# Nanobody variants against a DUF190 domain-containing protein

The target was a DUF190 domain-containing protein from Ktedonobacterales.

Target sequence: MANQLRASSRLRGKRLRIFIGEEQKQQGRPLYQLLLEAAYRHGALVATVLRGIEGFGPQQRLATNRFSDIAENLPLIVDIVIQEQRLSSLLVELDSLVEQGMITSTPIEMLLPGGDA

Starting nanobody, numbered sequentially along the chain: QVQLQESGGGLVQAGGSLRLSCTASGRTDSIVLMGWFRQAPGKEREFVATVLRRRDFTDYADSVKGRFTISRDNAKNTVYLQMNSLKPEDTAVYYCAAMLRGSYSLDDNYDYWGQGTQVTVSS

Predicted starting complex, target first:
Amino acid sequence: MANQLRASSRLRGKRLRIFIGEEQKQQGRPLYQLLLEAAYRHGALVATVLRGIEGFGPQQRLATNRFSDIAENLPLIVDIVIQEQRLSSLLVELDSLVEQGMITSTPIEMLLPGGDA
Amino acid sequence: QVQLQESGGGLVQAGGSLRLSCTASGRTDSIVLMGWFRQAPGKEREFVATVLRRRDFTDYADSVKGRFTISRDNAKNTVYLQMNSLKPEDTAVYYCAAMLRGSYSLDDNYDYWGQGTQVTVSS
């Protein structure tokens, strides 16, 4: 790249977080897998399944493994970063997959490496 | 099987308000998302606003945020676009659009579109 650096590309989009339990299933498959696959199909830039060691959801029941050899439906966050132009198509699939889970949406700017203008 | 009918366009002076309506008919139970787009002469169609049918989620283009409000009446299969503080640059044909369950589009190509309604903002 020449000495003149172009400003990084700034893409608008959303960070979606879907809060579920690790034992939730849809169509016989783990819900977190279906959500990750949906993110991939709709061209999300990144998606990650995060496992919480403890937590509670809207039903306010504490999930924990402090006193058990077997984890008990620990909380998961499916964290998805997607461009604005792909958001609507992903939301359509998420609406079908996440009937009872909480989804949060945060506007973001994605600072990607720039190319020449 | 989804038809979209817009209404409410017209001529208004800068600073004024208009309310657009879009009513869906046909197999409307499959609709997940409805929205508004606009196209000014010589420009590409641009996103204006969208709303989910089942969740309390709306999204707006930066150019209209704070001035436009999208809302829905699911019992009537209708969405509204309240446009306040209108500017001459808001002049465009406004299109209603719907995205259905089972869409496999990889971008925001909506499945059904209305015929459009003209909004003209004079200075």
């Amino acid at each position: 790249m020449a000495n003149q650096l172009r400003a990084s590309s700034r893409l608008r989009g959303k960070r979606l977080r879907i809060f579920i339990g690790e034992e939730q299933k849809q169509q016989g498959r783990p819900l977190y897998q279906l959500l990750l696959e949906a993110a991939y199909r709709h061209g999300a830039l990144v998606a990650t399944v995060l496992r919480g060691i403890e937590g509670f959801g809207p039903q306010q029941r504490l999930a924990t493994n402090r006193f058990s050899d077997i984890a008990e439906n620990l909380p998961l966050i499916v964290d998805i970063v997607i461009q604005e132009q792909r958001l609507s198509s992903l939301l359509v699939e998420l609406d079908s997959l996440v009937e009872q889970g909480m989804i949060t949406s945060t506007p973001i700017e994605m600072l990607l490496p720039g190319g020449d203008a | 099987q989804v038809q979209l009918q817009e209404s409410g366009g017209g001529l208004v002076q800068a600073g004024g308000s208009l309310r657009l309506s879009c009513t869906a008919s046909g197999r409307t139970d499959s609709i997940v998302l409805m929205g508004w787009f606009r196209q000014a002469p010589g420009k590409e169609r641009e996103f204006v606003a969208t709303v989910l049918r089942r969740r309390d989620f709306t999204d707006y283009a930066d150019s209209v945020k704070g001035r436009f409000t999208i809302s829905r009446d699911n019992a009537k299969n209708t969405v509204y676009l309240q446009m306040n503080s209108l500017k001459p640059e808001d002049t465009a044909v406004y299109y209603c659009a719907a995205m259905l369950r089972g869409s496999y589009s990889l971008d925001d190509n909506y499945d059904y579109w209305g015929q459009g309604t003209q909004v003209t903002v004079s200075s």

All structures and binding changes here were predicted by a computational model, not measured.

## 1. p.Ser103Thr

With p.Ser103Thr in CDR3, predicted binding was essentially unchanged. Neither serine nor threonine made a lasting contact with the target, so the extra methyl group apparently had nothing to engage. The starting design remained the parent.

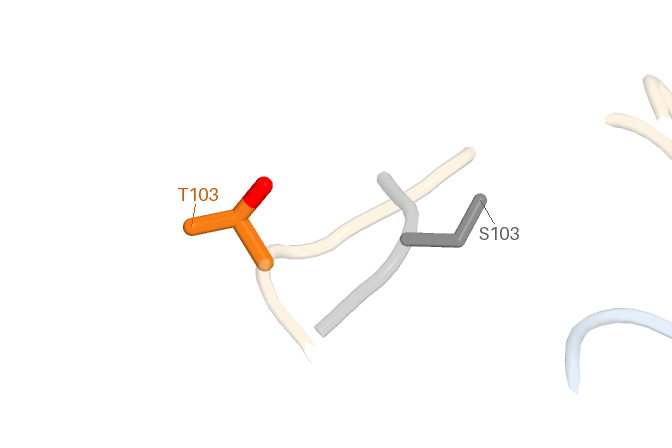
Binder mutation p.Ser103Thr, with the old side chain gray and the new one orange; target residues, blue in the close-ups, are too distant to appear here. These views use one predicted model apiece and draw its polar contacts as dashes; the text goes by what most predictions agree on, which may be fewer bonds.

## 2. p.Asp29Phe and p.Arg101Glu

The variant carrying p.Asp29Phe in CDR1 and p.Arg101Glu in CDR3 was predicted to bind more weakly and was dropped. In the parent, Asp29 had no stable contact, and Arg101 only grazed target Val92 and Ser96. The variant could not be placed reliably on the target, and those sparse contacts did not explain why.

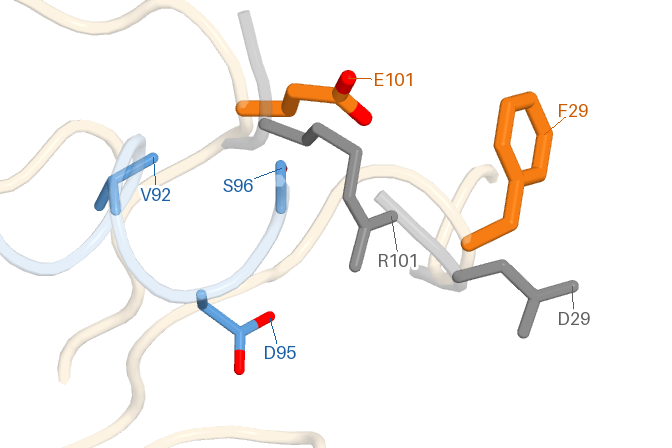
Mutations p.Arg101Glu and p.Asp29Phe, with target Val92, Asp95 and Ser96.

## 3. p.Arg55Val and p.Asp59His

Two CDR2 mutations, p.Arg55Val and p.Asp59His, together weakened predicted binding. Arg55 had hydrogen-bonded to the backbone of target loop residues Val98 and Gly101 and rested against Ile103. Asp59 had formed a salt bridge with target Lys14, despite lying near acidic Glu84. Valine cannot make side-chain hydrogen bonds and histidine lacks the negative charge, so either could have mattered. No dependable pose emerged, and the parent was kept.

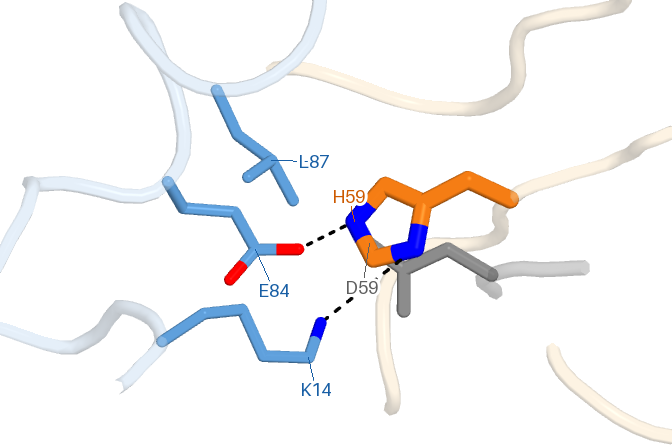
Mutation p.Asp59His, with target Lys14, Glu84 and Leu87.

## 4. p.Arg55Tyr

On its own, p.Arg55Tyr gave a variant predicted to bind more weakly, and it was discarded. Its position on the target was uncertain. A rigid ring with one hydroxyl probably could not replace arginine's flexible reach and multiple hydrogen-bond donors at the backbone of target Val98 and Gly101.

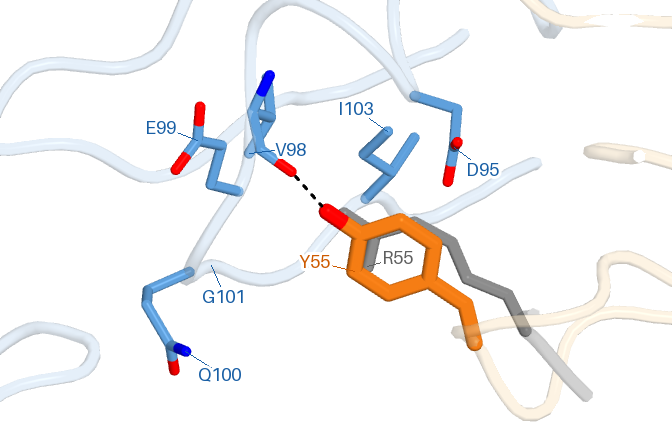
Mutation p.Arg55Tyr, with target Asp95, Val98 to Gly101, and Ile103.

## 5. p.Ser103Glu and p.Tyr104Thr

Combining p.Ser103Glu and p.Tyr104Thr in CDR3 produced a variant predicted to bind much more tightly. Binder position 103 stayed clear of the target. Tyr104 had also lacked a stable contact, whereas Thr104 settled against Ser89 on a target helix. A smaller side chain may have let the loop sit closer, but one new contact hardly explained so large a gain, and the mutations were not tested separately. This variant became the parent.

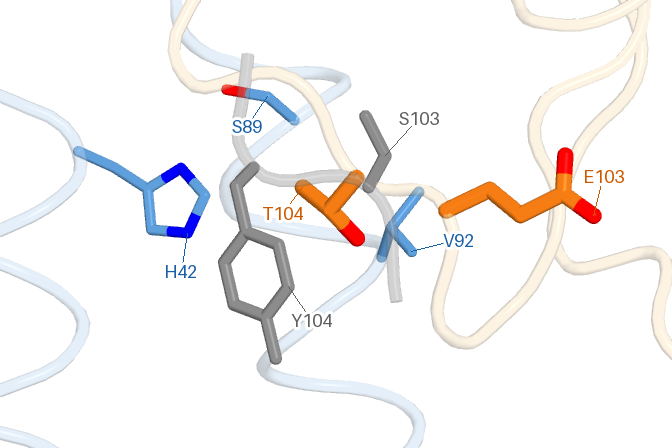
Mutations p.Tyr104Thr and p.Ser103Glu, with target His42, Ser89 and Val92.

## 6. p.Leu100Tyr and p.Leu106Tyr

Predicted binding was weaker with the CDR3 pair p.Leu100Tyr and p.Leu106Tyr. Like the leucine before it, Tyr100 only brushed target Val92. Tyr106 kept the contact with target His42 and the backbone hydrogen bond to Ser89, and also reached Arg41. However, binder Thr104 lost its contact with target Ser89, suggesting that the bulkier rings disturbed the loop. Both leucines were retained.

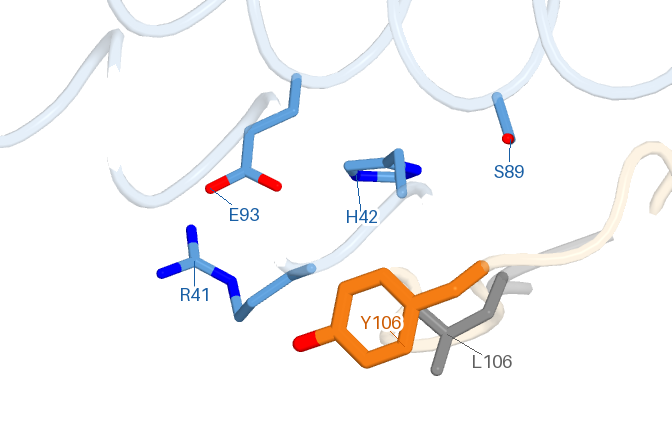
Mutation p.Leu106Tyr, with target Arg41, His42, Ser89 and Glu93.

## 7. p.Asp59Arg and p.Tyr110Thr

With p.Asp59Arg in CDR2 and p.Tyr110Thr in CDR3, the nanobody was predicted to bind much more weakly. Arg59 gained a salt bridge with target Glu84, a contact with Leu87 and a hydrogen bond to Ser88, but put a positive charge beside Lys14, aspartate's former partner. Thr110 lost tyrosine's packing and hydrogen bond with target Ser88.

The pose shifted, separating binder Thr104 from target Ser89 and undoing binder Asp108's packing against target Gln85 and Arg86. The new contacts evidently did not offset these losses, and the parent stood.

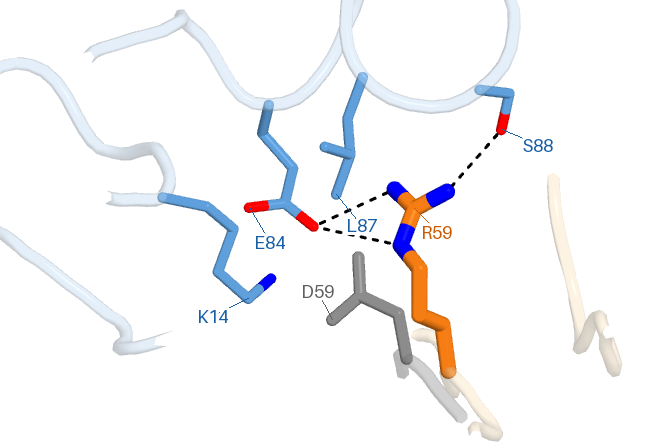
Mutation p.Asp59Arg, with target Lys14, Glu84, Leu87 and Ser88.

## 8. p.Tyr110Phe

The CDR3 mutation p.Tyr110Phe made no appreciable difference to predicted binding. Phenylalanine still lay against target Ser88 but lacked tyrosine's hydrogen bond to it, suggesting that the hydroxyl was dispensable. The parent was unchanged.

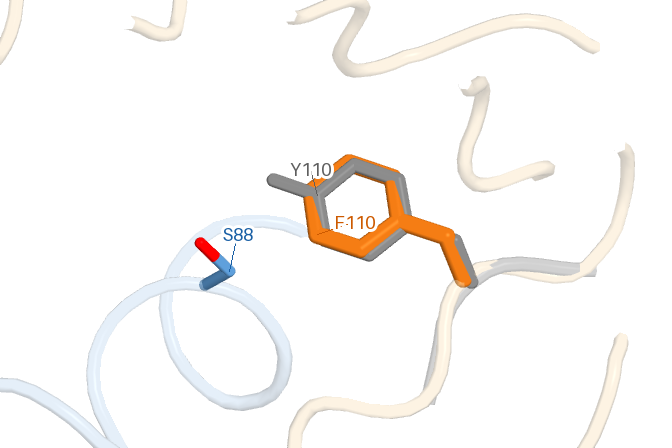
Mutation p.Tyr110Phe, with target Ser88.

## 9. p.Arg55Leu and p.Phe57Met

When p.Arg55Leu and p.Phe57Met were combined in CDR2, predicted binding became much weaker. Phe57 had rested on target Leu91 and Ser105, bridging a helix and a strand. Methionine offered no flat ring for that surface, and leucine could not supply Arg55's hydrogen bonds to the target loop. Without a trustworthy pose, the two effects could not be separated. Neither mutation was kept.

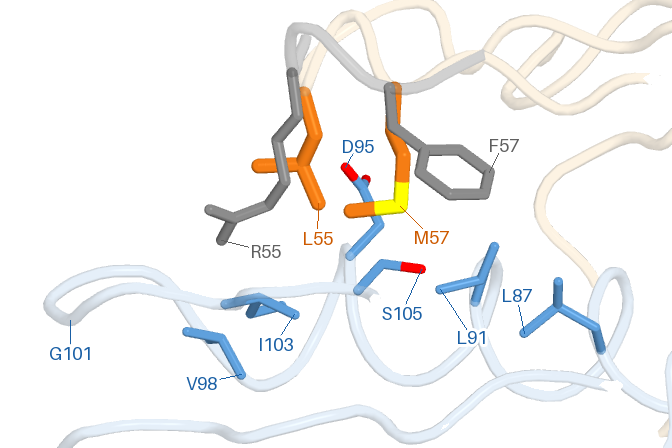
Mutations p.Arg55Leu and p.Phe57Met, with target Leu87, Leu91, Asp95, Val98, Gly101, Ile103 and Ser105.

## 10. p.Arg55Thr

The single mutation p.Arg55Thr was predicted to make the nanobody bind much more weakly, and it was rejected. The model again found no convincing pose. Threonine is polar, but was probably too short to reach the backbone of target Val98 and Gly101 or to cover Ile103.

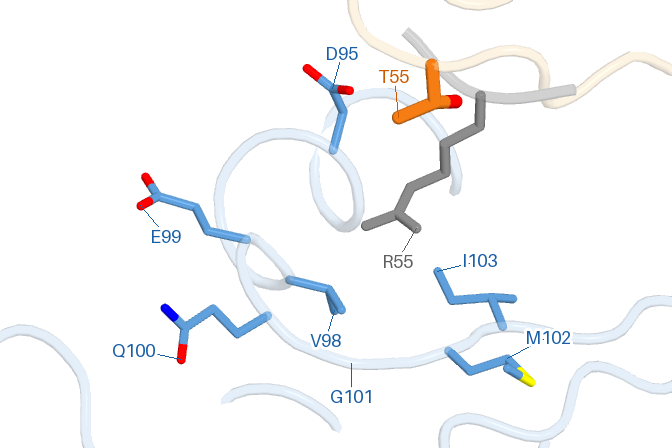
Mutation p.Arg55Thr, with target Asp95 and Val98 to Ile103.

## 11. p.Asp59Gly and p.Met99Leu

A variant with p.Asp59Gly in CDR2 and p.Met99Leu in CDR3 was predicted to bind far more weakly. Glycine removed the carboxylate that had paired with target Lys14. Met99 had lain along target Ser88, Ser89 and Val92, where branched leucine might fit less well. The pose was unresolved and either mutation could have been responsible, so the parent carried on.

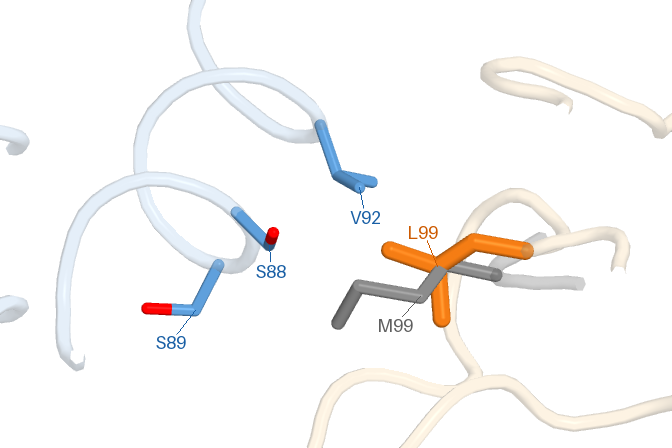
Mutation p.Met99Leu, with target Ser88, Ser89 and Val92.

## 12. p.Asp108Asn and p.Tyr110Phe

Together, p.Asp108Asn and p.Tyr110Phe in CDR3 were predicted to make the nanobody bind more tightly. Asp108 had contacted target Gln85, Arg86 and Ser88 and hydrogen-bonded to the backbone of Ser88 and Ser89. Asn108 kept those bonds and the Arg86 contact, and added a bond to the Gln85 backbone. Phe110 stayed against target Ser88. Elsewhere, binder Leu106 reached target Arg41, while binder Thr104 left target Ser89.

Because p.Tyr110Phe alone had been neutral in this parent, asparagine was the likely source of the gain, perhaps because its amide can donate hydrogen bonds as well as accept them. Both mutations were carried forward.

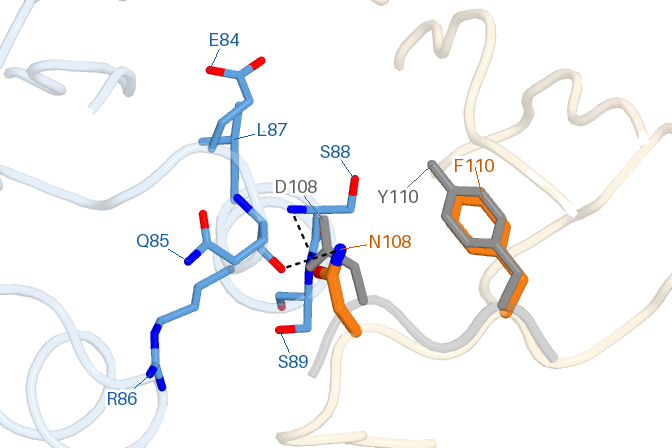
Mutations p.Asp108Asn and p.Tyr110Phe, with target Glu84 to Ser89.

## 13. p.Glu103Ser

Restoring the original CDR3 serine with p.Glu103Ser gave tighter predicted binding. Neither residue held a target contact, so the effect was probably indirect, through the shape or charge of the loop. Binder Asp107 gained packing and a salt bridge with target Arg86, plus a backbone-to-backbone hydrogen bond with Ser89. Meanwhile, binder Leu106 lost target Arg41, and binder Asn108 lost its bond to target Gln85 and its contact with Arg86. This variant became the parent.

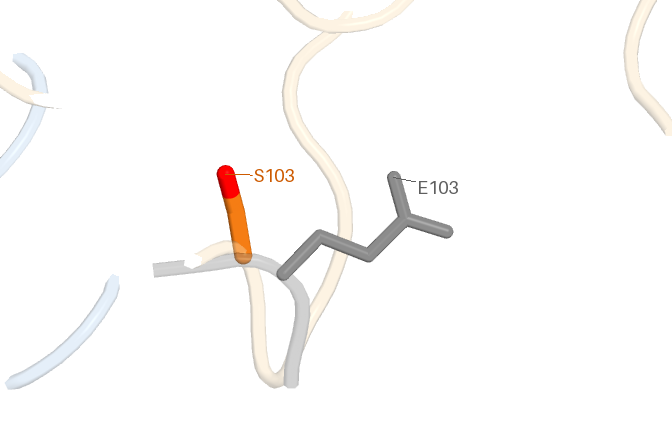
Mutation p.Glu103Ser, with no target residue near enough to draw.

## 14. p.Leu33Ile and p.Ser105Thr

Predicted binding stayed about level with p.Leu33Ile in CDR1 and p.Ser105Thr in CDR3. Ile33 covered target Ser88 and Val92 as leucine had, and Thr105 remained at the fringe of target His42 and Ser89. Target Asp95 traded a salt bridge with binder Arg55 for one with Arg101. Binder Phe57 gained contact with target Leu87, while binder Asp107 lost packing against target Arg86. These changes appeared to balance, and the parent was retained.

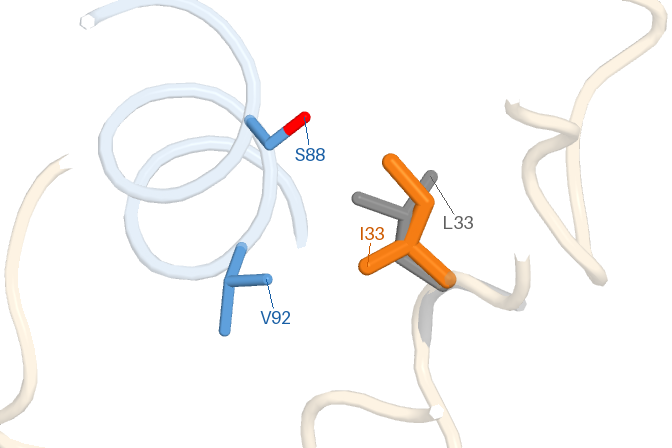
Mutation p.Leu33Ile, with target Ser88 and Val92.

## 15. p.Arg53Met

The variant with p.Arg53Met in CDR2 was predicted to bind about as well as the parent and was not adopted. Neither side chain engaged the target consistently, so this charge, unlike that of nearby Arg55, seemed to have no partner to lose.

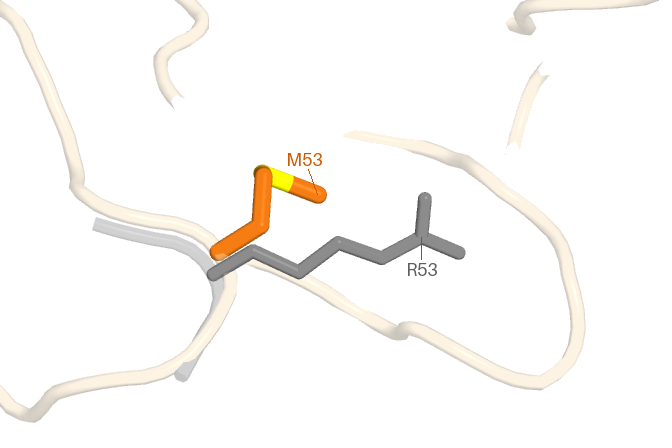
Mutation p.Arg53Met, with no target residue within drawing range.

## 16. p.Arg55Lys

With p.Arg55Lys, the nanobody was predicted to bind more weakly. Lysine preserved the salt bridge that Arg55 made with target Asp95 in this parent, but lost the backbone hydrogen bonds to Val98 and Gly101 and the contact with Ile103. Positive charge alone therefore seemed insufficient without arginine's broad guanidinium group. Arg55 stayed.

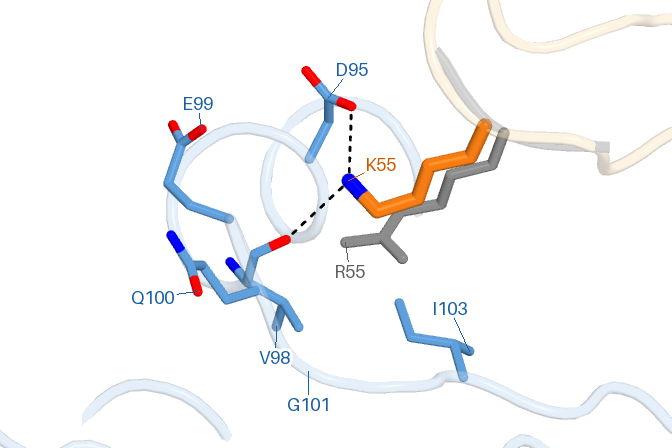
Mutation p.Arg55Lys, with target Asp95, Val98 to Gly101, and Ile103.

## 17. p.Arg101Glu and p.Asp107Asn

Pairing p.Arg101Glu with p.Asp107Asn in CDR3 led to weaker predicted binding. Arg101 had skimmed target Val92, Asp95 and Ser96; Glu101 skimmed only Val92 and Ser96. Asn107 kept one backbone hydrogen bond to target Ser89 but lost the backbone-to-backbone bond, along with the salt bridge and packing against Arg86. Losing that ion pair was a plausible cause, though an acidic residue near target Asp95 may also have contributed. The variant was dropped.

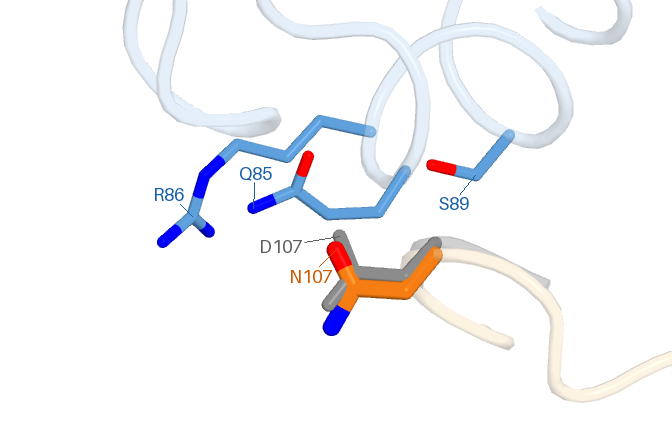
Mutation p.Asp107Asn, with target Gln85, Arg86 and Ser89.

## The final design and what the target favors

The best design was variant 13, which differed from the start by p.Tyr104Thr, p.Asp108Asn and p.Tyr110Phe. It was predicted to bind much more tightly than the starting nanobody, with a confidently modelled interface.

Final sequence: QVQLQESGGGLVQAGGSLRLSCTASGRTDSIVLMGWFRQAPGKEREFVATVLRRRDFTDYADSVKGRFTISRDNAKNTVYLQMNSLKPEDTAVYYCAAMLRGSTSLDNNFDYWGQGTQVTVSS

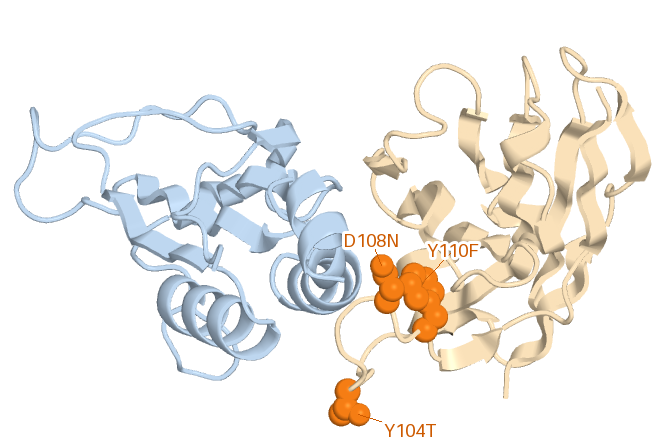
The final complex, with the target pale blue, the binder pale orange and the side chains that differ from the start as orange spheres.

The predictions favored a binder that covered the target helix from Arg86 to Asp95 with hydrophobic side chains and held its edges with polar ones. Binder Val32, Leu33, Met99 and Phe110 covered target Ser88, Ser89 and Val92 between them, while binder Phe57 met target Leu91 and Ser105. Isoleucine was tolerated at binder position 33, and either tyrosine or phenylalanine at 110.

The clearest preference was for arginine at binder position 55, which reached target Asp95, Ile103 and the backbone of Val98 and Gly101. Every replacement tried there came with weaker predicted binding. Binder Arg54 also held target Asp95, and binder Asp59, Asp62 and Asp107 paired with target Lys14, Arg12 and Arg86, respectively.

In CDR3, the predictions favored serine over glutamate at 103, neutral asparagine at 108 and probably threonine over tyrosine at 104, even though positions 103 and 104 had no stable contact in the final model. They argued against replacing Arg55 and, on evidence from paired mutations only, against removing the acids at 59 and 107, placing glutamate at 101, or putting tyrosines at 100 and 106.